User: A tyrosine sits amid the hydrophobic side chains of a helix on my target, an antibiotic biosynthesis monooxygenase. How does this 85-residue minibinder meet it?

Target: MEYNAAFFGLQEVYFLVLKEEKGEQFALEMLKKVMERTLGKAYTFAGFRKGDPHSFARVVEGRDEAVGLHVEFPEVTERAIVYQFHTDPFPNLKGHVDSEKLDAAYMKFKVEFLLGKDWSYRTTKHLWNGDAYTEHVIEKK

Starting binder: GIDYDKLTSSQLMKFVMLLGGMLLPIDKVSKMSIDELKDQAKILFRVYKIQGTKFSKVRSDFAIATLKEVLGLTDEEAKEKYDSS

A model of the two together, with the target as the first chain:
Amino acid sequence: MEYNAAFFGLQEVYFLVLKEEKGEQFALEMLKKVMERTLGKAYTFAGFRKGDPHSFARVVEGRDEAVGLHVEFPEVTERAIVYQFHTDPFPNLKGHVDSEKLDAAYMKFKVEFLLGKDWSYRTTKHLWNGDAYTEHVIEKK
Amino acid sequence: GIDYDKLTSSQLMKFVMLLGGMLLPIDKVSKMSIDELKDQAKILFRVYKIQGTKFSKVRSDFAIATLKEVLGLTDEEAKEKYDSS
């Protein structure tokens, strides 16, 4: 699936206008709420087992590919998931918001909703820092 | 341009639901106050105008159609309102 610039572009412009009009914290909270609703619906429709790292990888990859993002999961075990974005979902937000704050708007939801509160993530590489891909390491506490 | 302060609550709700359909959950919009609706209507219209220029004429056409529907304008009036906003 090709990157859906019309889909992501609308969300990017909305974020930037919200940031300008209402401030960055408001824009991030609105993005978080939109992502929770839309991703939650997609993941529930696909079907998953909460706490199961293999179902995390399956439904996350399925949704990401459906919207034209190239992602990879080089490691999926009972205690750890390595999740890579090889496509930047929000390239026009670079320089306008901190990458960790932006990613948290959807990564915190993905981890808590699909795995639970005893899992957390950290970012080890990021496309905005010149890395070949963004990488999140998701681990059971 | 558009005088959001003169729009009724019903007009604002319709405006935000039409332009916000891919950005906001409908259940969230239905709970907004009139002040929140005014803010979102202004923001969403600006978003569509920006994206209509950059990404898709379909976006500008949809924004014009929304003006026509919500404000009861003719095709020409809606286009003029869009161009002047």
């Amino acid at each position: 699936m090709e990157y859906n610039a019309a889909f992501f572009g609308l969300q990017e412009v909305y974020f930037l206008v919200l940031k300008e009009e209402k401030g960055e914290q408001f824009a991030l909270e609105m993005l978080k709420k939109v992502m929770e609703r839309t991703l939650g619906k997609a993941y529930t429709f696909a079907g998953f087992r909460k706490g199961d790292p293999h179902s995390f990888a399956r439904v996350v990859e399925g949704r990401d590919e459906a919207v034209g993002l190239h992602v990879e999961f080089p490691e999926v075990t009972e205690r750890a998931i390595v999740y890579q974005f090889h496509t930047d979902p929000f390239p026009n937000l670079k320089g306008h918001v901190d990458s960790e704050k932006l990613d948290a708007a959807y990564m915190k939801f993905k981890v808590e909703f699909l795995l639970g509160k005893d899992w957390s993530y950290r970012t080890t590489k990021h496309l905005w820092n010149g890395d070949a891909y963004t990488e999140h390491v998701i681990e059971k506490k | 341009g558009i005088d959001y302060d003169k729009l009724t609550s019903s007009q604002l709700m319709k405006f935000v639901m039409l332009l916000g359909g891919m950005l906001l959950p409908i259940d969230k919009v239905s709970k907004m106050s009139i002040d929140e609706l005014k803010d979102q209507a202004k923001i969403l219209f600006r978003v569509y105008k920006i994206q209509g220029t950059k990404f898709s004429k379909v976006r500008s056409d949809f924004a014009i159609a929304t003006l026509k529907e919500v404000l009861g304008l003719t095709d020409e009036e809606a286009k003029e309102k869009y161009d002047s906003s």

Advisor: That is target Tyr14. Binder Leu23, Leu24, Ile43, Leu44 and Val47 surround it, and Gln40 forms a hydrogen bond with it. All structures here are predicted, and each substitution's effect is inferred from a computed assessment of the interface, not measured. Each step builds on the best design so far, the current lead, and is compared with it.

User: What does F55Y do in the binder's third helix?

Advisor: Phe55 only grazes target Gly9 and Asn92. With tyrosine, predicted affinity is about the same, so the starting design stays. Tyr55 finds no steady partner, and binder Leu24 loses contact with target Met30. The added hydroxyl seems to have little to engage.

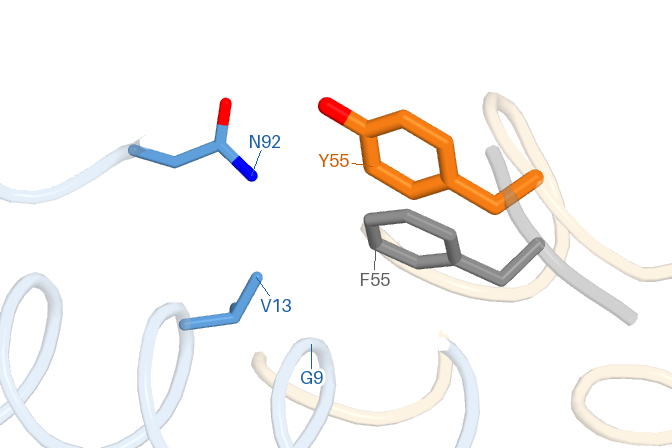
F55Y beside target Gly9, Val13 and Asn92, with the old side chain gray, the new one orange and target residues blue. These views use one predicted model apiece and draw its polar contacts as dashes; only those that persist from model to model count as bonds in the text.

User: And V47K, in the same helix?

Advisor: Val47 nestles against target Val13, Tyr14 and Val17. The variant ranks far lower and is dropped. No reliable pose emerges, probably because lysine brings a long, charged side chain into a snug hydrophobic site.

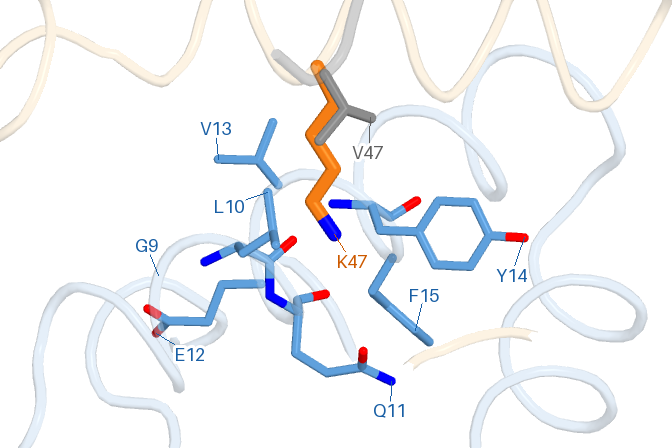
V47K laid onto the earlier design's pose, with target residues Gly9 through Phe15.

User: What about F55T together with R59F?

Advisor: Phe55 lies at the edge by target Gly9 and Asn92, while binder Arg59, in the fourth helix, hydrogen-bonds to the backbone of target Ala6. The pair comes out ahead in the prediction and becomes the current lead. Thr55 rests on target Ala6, Phe59 covers Ala6 and Leu10, and binder Gln51 gains contact with target Val13. Broader nonpolar packing may explain it, though this step cannot separate the substitutions.

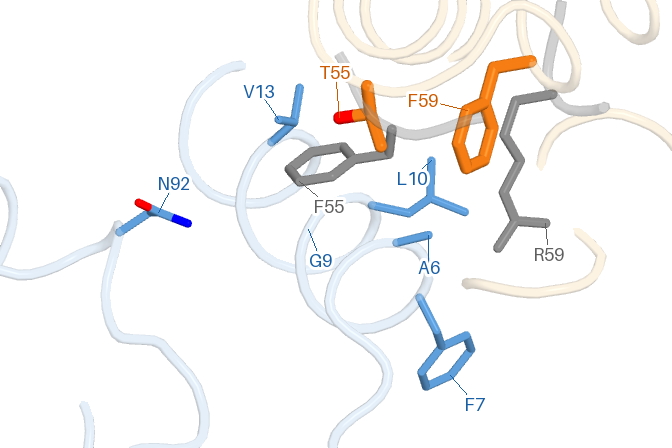
F55T and R59F with target residues including Ala6, Leu10 and Val13.

User: How does L23I fare in the binder's loop?

Advisor: Leu23 touches target Leu10, Gln11 and Tyr14. The ranking hardly moves, and leucine stays. Ile23 retains Leu10 and Tyr14 but not Gln11, suggesting that either isomer supplies the useful hydrophobic contact.

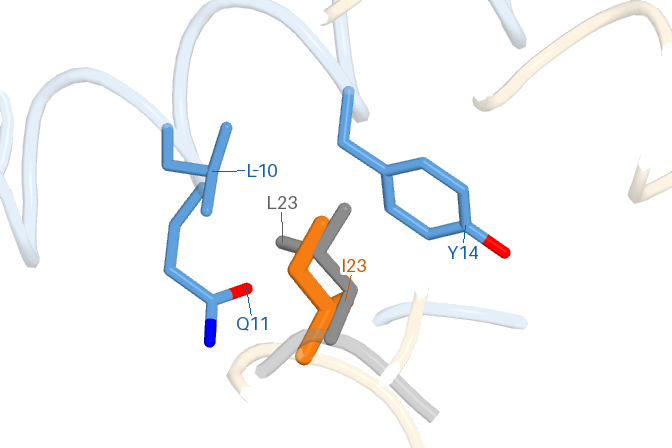
L23I with target Leu10, Gln11 and Tyr14.

User: What happens with L44F?

Advisor: Leu44, in the third helix, leans on target Tyr14. Predicted affinity holds about level, so the substitution is not kept. Phe44 still meets Tyr14, while nearby contacts shift. The backbone of binder Gly21 hydrogen-bonds to target Arg37, and binder Leu23 trades target Gln11 for Val34. Binder Leu24 leaves Tyr14, and binder Asp27 loses a salt bridge to Arg37. These changes may cancel out.

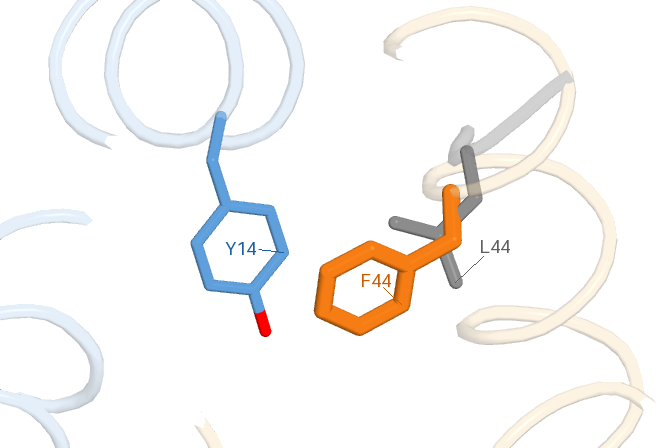
L44F beside target Tyr14.

User: And I50M, further along that helix?

Advisor: Ile50 sits against target Val13. Methionine is expected to reduce affinity and is set aside. Met50 reaches both Val13 and Val17, so the contacts alone do not explain the decline. Ordering a more flexible side chain may carry a cost.

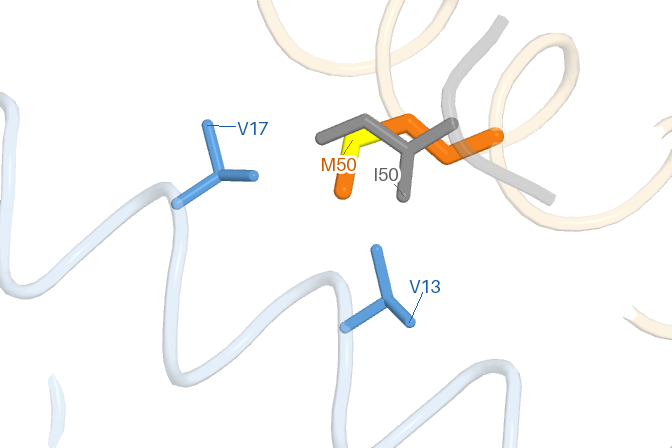
I50M with target Val13 and Val17.

User: What comes of combining M22D and F59K?

Advisor: Met22, in the loop, contacts target Phe7 and Leu10, and its backbone hydrogen-bonds to Gln11. Binder Phe59 covers target Ala6 and Leu10. Predicted affinity decreases sharply, and neither substitution is kept. The binder cannot be placed with confidence. Both changes put charge near Leu10, a plausible cause, but their shares are unknown.

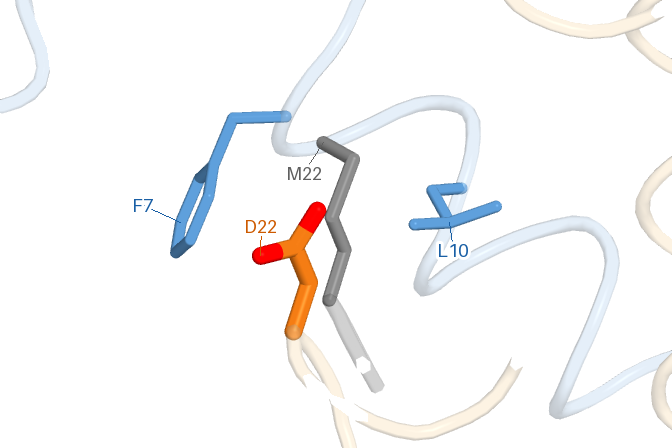
M22D with target Phe7 and Leu10.

User: How about Q51E in the third helix?

Advisor: Gln51 lies against target Leu10 and Val13. Glutamate comes out behind in the prediction, leaving the current lead in place. Glu51 touches the same residues, so the likely cost is partly withdrawing a charged group from water against a nonpolar surface.

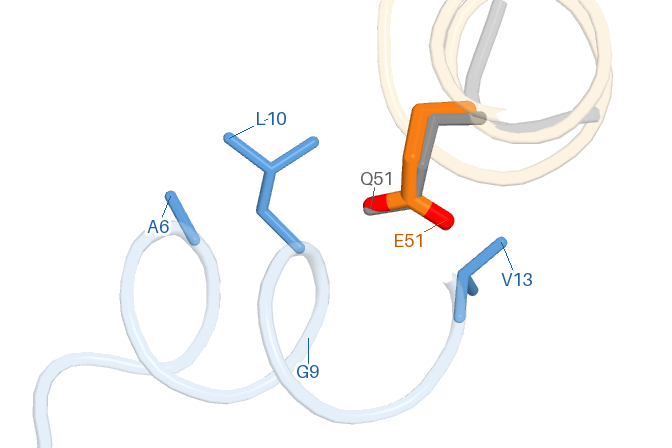
Q51E with target Ala6, Gly9, Leu10 and Val13.

User: What does V47W do?

Advisor: Val47 occupies the space by target Val13, Tyr14 and Val17. Tryptophan ranks far lower, so valine remains. There is no dependable pose to inspect, but the large ring probably cannot fit. Taken with V47K, this suggests that size matters here as well as hydrophobicity.

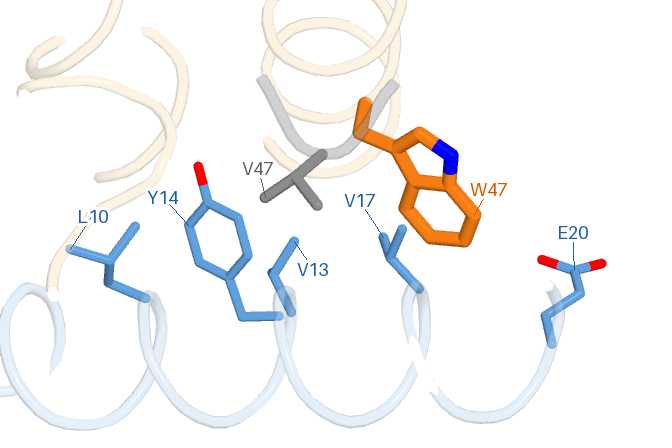
V47W with target Leu10, Val13, Tyr14, Val17 and Glu20.

User: And I43L paired with V47K?

Advisor: Ile43 contacts target Tyr14, Val17, Leu18 and Glu21, a helical turn from where binder Val47 meets target Val13, Tyr14 and Val17. The pair is expected to reduce affinity greatly and is discarded. The binder's placement is uncertain. Since V47K alone behaves similarly, this says little about Leu43.

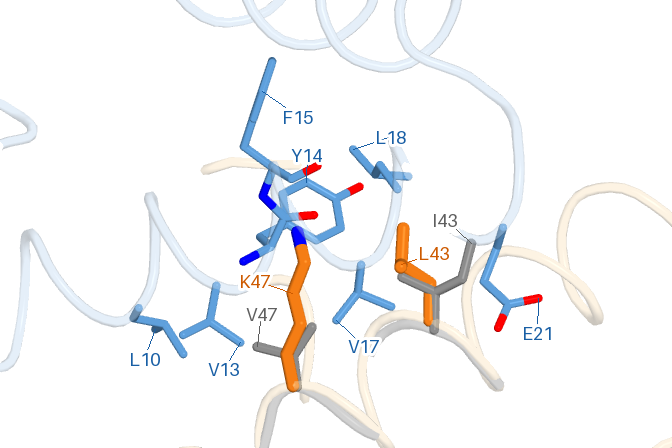
I43L and V47K laid onto the earlier design's pose, with target residues including Val13, Tyr14, Val17 and Leu18.

User: What about D27N in the binder's second helix?

Advisor: Asp27 forms a salt bridge with target Arg37. Predicted affinity is essentially unchanged, and aspartate stays. Asn27 only brushes Arg37, so the bridge appears to add little, as is common when water competes for both charges.

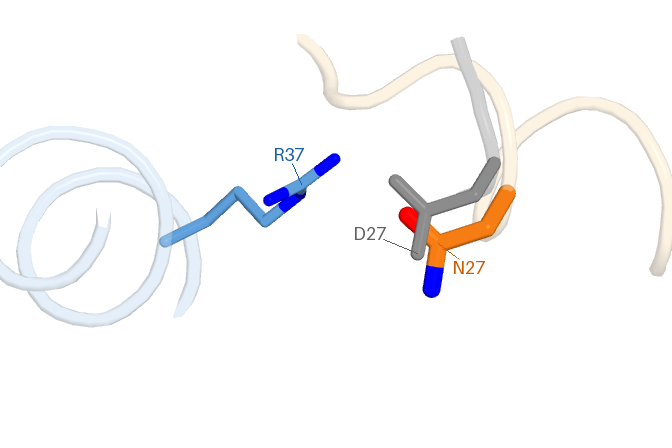
D27N beside target Arg37.

User: How does Q51M fare?

Advisor: Gln51 rests on target Leu10 and Val13. Predicted affinity increases, making this the current lead. Met51 keeps both contacts and adds target Gly9, although binder Leu24 loses target Tyr14. With glutamate below glutamine and methionine above it, this patch seems to prefer a nonpolar partner.

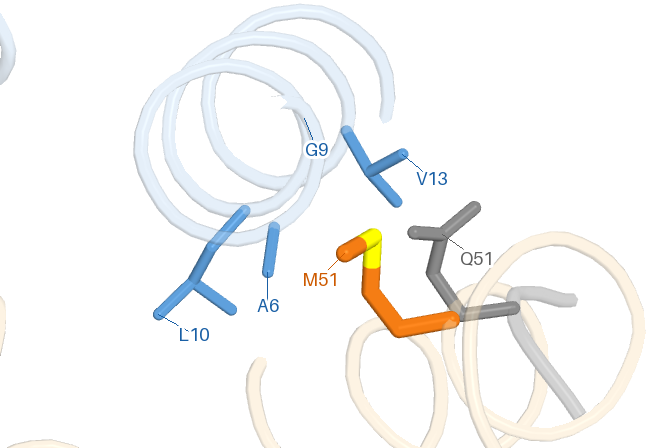
Q51M with target Ala6, Gly9, Leu10 and Val13.

User: What if T55F restores the original residue there?

Advisor: Thr55 touches target Ala6. The two designs rank about equally, so threonine is retained. Phe55 contacts target Ala5 and Ala6, while binder Phe59 slips off target Leu10. This tolerance suggests that R59F supplies most of the earlier pair's gain.

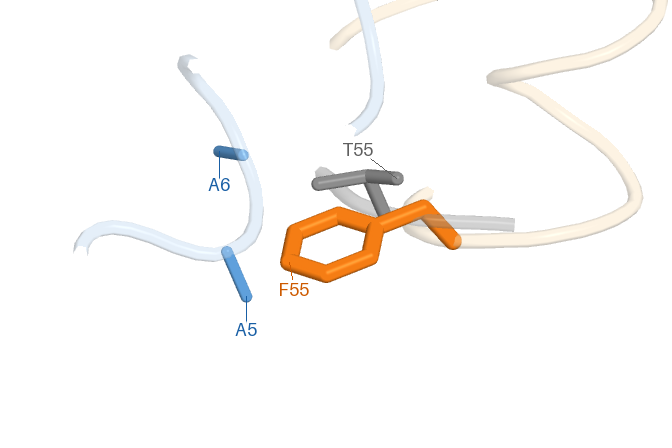
T55F with target Ala5 and Ala6.

User: And L23S together with I43M?

Advisor: Leu23 now contacts target Leu10, Gln11, Tyr14 and Val34, while binder Ile43 meets target Tyr14, Val17, Leu18 and Glu21. The variant falls far behind in the prediction and is dropped. It yields no trustworthy pose. Small, polar serine could strip packing from the loop, and methionine could fit poorly, but neither effect is isolated.

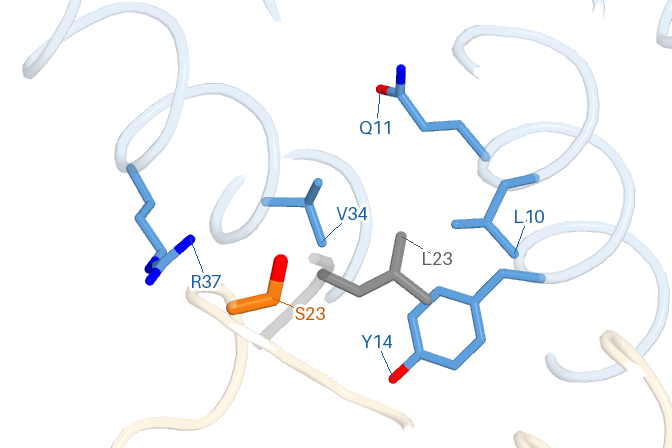
L23S laid onto the earlier design's pose, with target Leu10, Gln11, Tyr14, Val34 and Arg37.

User: What does I50V do?

Advisor: Ile50 presses on target Val13. Valine ranks lower, so isoleucine stays. Val50 still touches Val13, leaving no lost partner to blame. Since shorter valine and more flexible methionine both trail, isoleucine's combination of reach and branching may fit best.

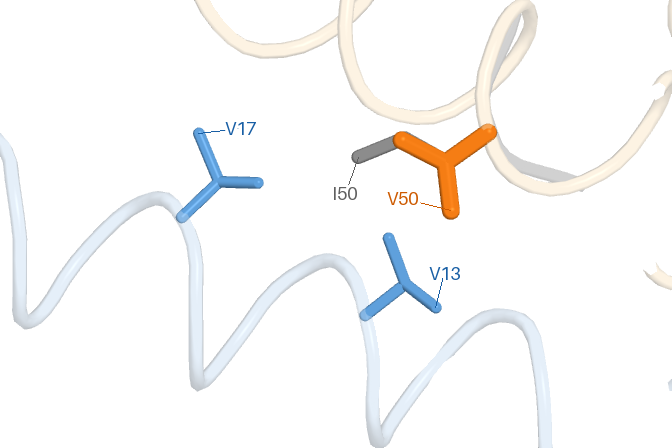
I50V with target Val13 and Val17.

User: How about K28D in the second helix?

Advisor: Lys28 lies against target Met30. Aspartate is expected to enhance affinity and joins the current lead. Asp28 gives up Met30 and only skims target Lys33, so packing does not explain the gain. Reversing the charge may relieve repulsion from target Lys33 and Arg37.

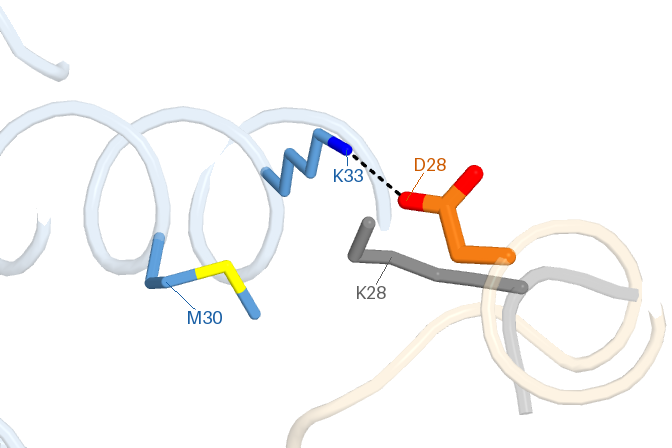
K28D with target Met30 and Lys33.

User: What happens with Y48I in the third helix?

Advisor: Tyr48 contacts target Leu10. Predicted affinity scarcely changes, and tyrosine is kept. Ile48 makes only glancing contact with Leu10, and binder Phe59 loses its own contact there. Neither interaction seems essential, perhaps because other side chains still cover that leucine.

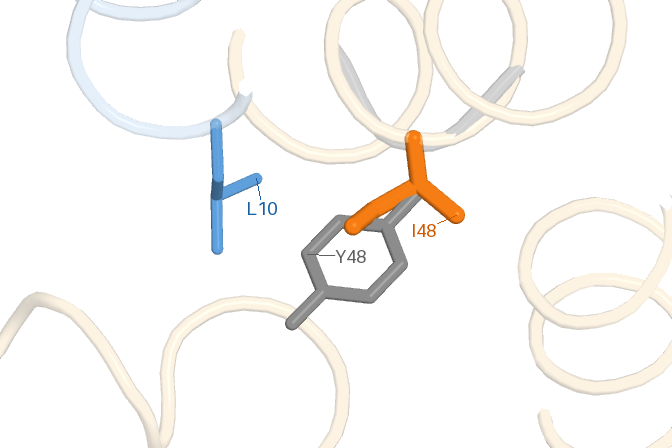
Y48I beside target Leu10.

User: And F59V?

Advisor: Phe59 spans target Ala6 and Leu10. Predicted affinity decreases steeply, so phenylalanine remains. Val59 holds Leu10 but no longer reaches Ala6, while binder Leu24 regains target Tyr14. Arginine and phenylalanine both reach Ala6 from this position, so valine may simply be too short.

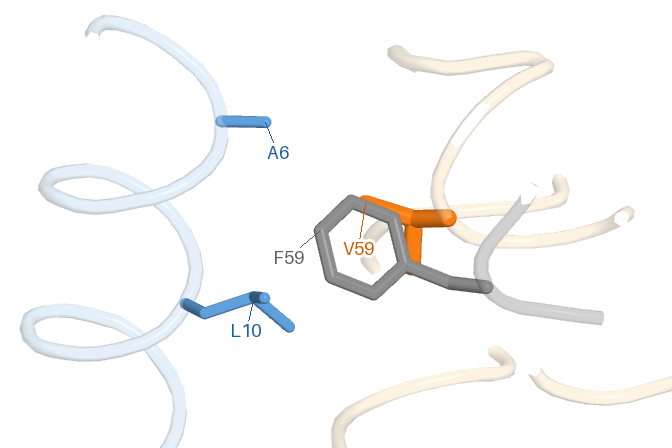
F59V with target Ala6 and Leu10.

User: Which design ranks highest overall?

Advisor: The one carrying K28D, Q51M, F55T and R59F. It ranks far higher than the start, and its interface is predicted with confidence.

Final binder: GIDYDKLTSSQLMKFVMLLGGMLLPIDDVSKMSIDELKDQAKILFRVYKIMGTKTSKVFSDFAIATLKEVLGLTDEEAKEKYDSS

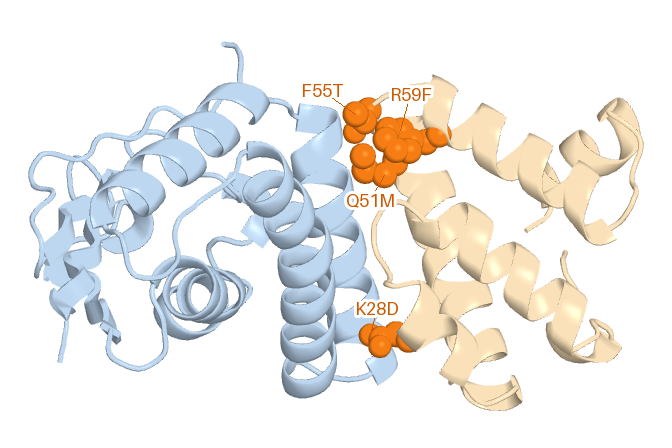
The final complex, with the target pale blue, the binder pale orange and side chains that differ from the start as orange spheres.

User: So what does this target want from a binder?

Advisor: The predictions favor closely fitted nonpolar cover along target Ala6, Leu10, Val13, Tyr14 and Val17. On the binder, that means compact valine at 47, isoleucine at 50, a nonpolar chain such as methionine at 51, and a large ring at 59 that reaches target Ala6. Leucine or isoleucine at 23 and Ile43 complete the packing around target Tyr14, while binder Met22 covers target Leu10, although positions 22 and 43 never change alone.

Polar contacts border this strip: binder Gln40 hydrogen-bonds to target Tyr14, binder Asp39 pairs with target Lys22, and binder Arg46 with target Glu20 and Glu21. Their individual worth is untested. Aspartate is favored over lysine at binder position 28, near target Lys33, while positions 27, 44, 48 and 55 tolerate the alternatives tried.

The predictions argue against placing charge on the hydrophobic strip, adding bulk at 47, shortening or unbranching the side chain at 50, and shrinking the one at 59.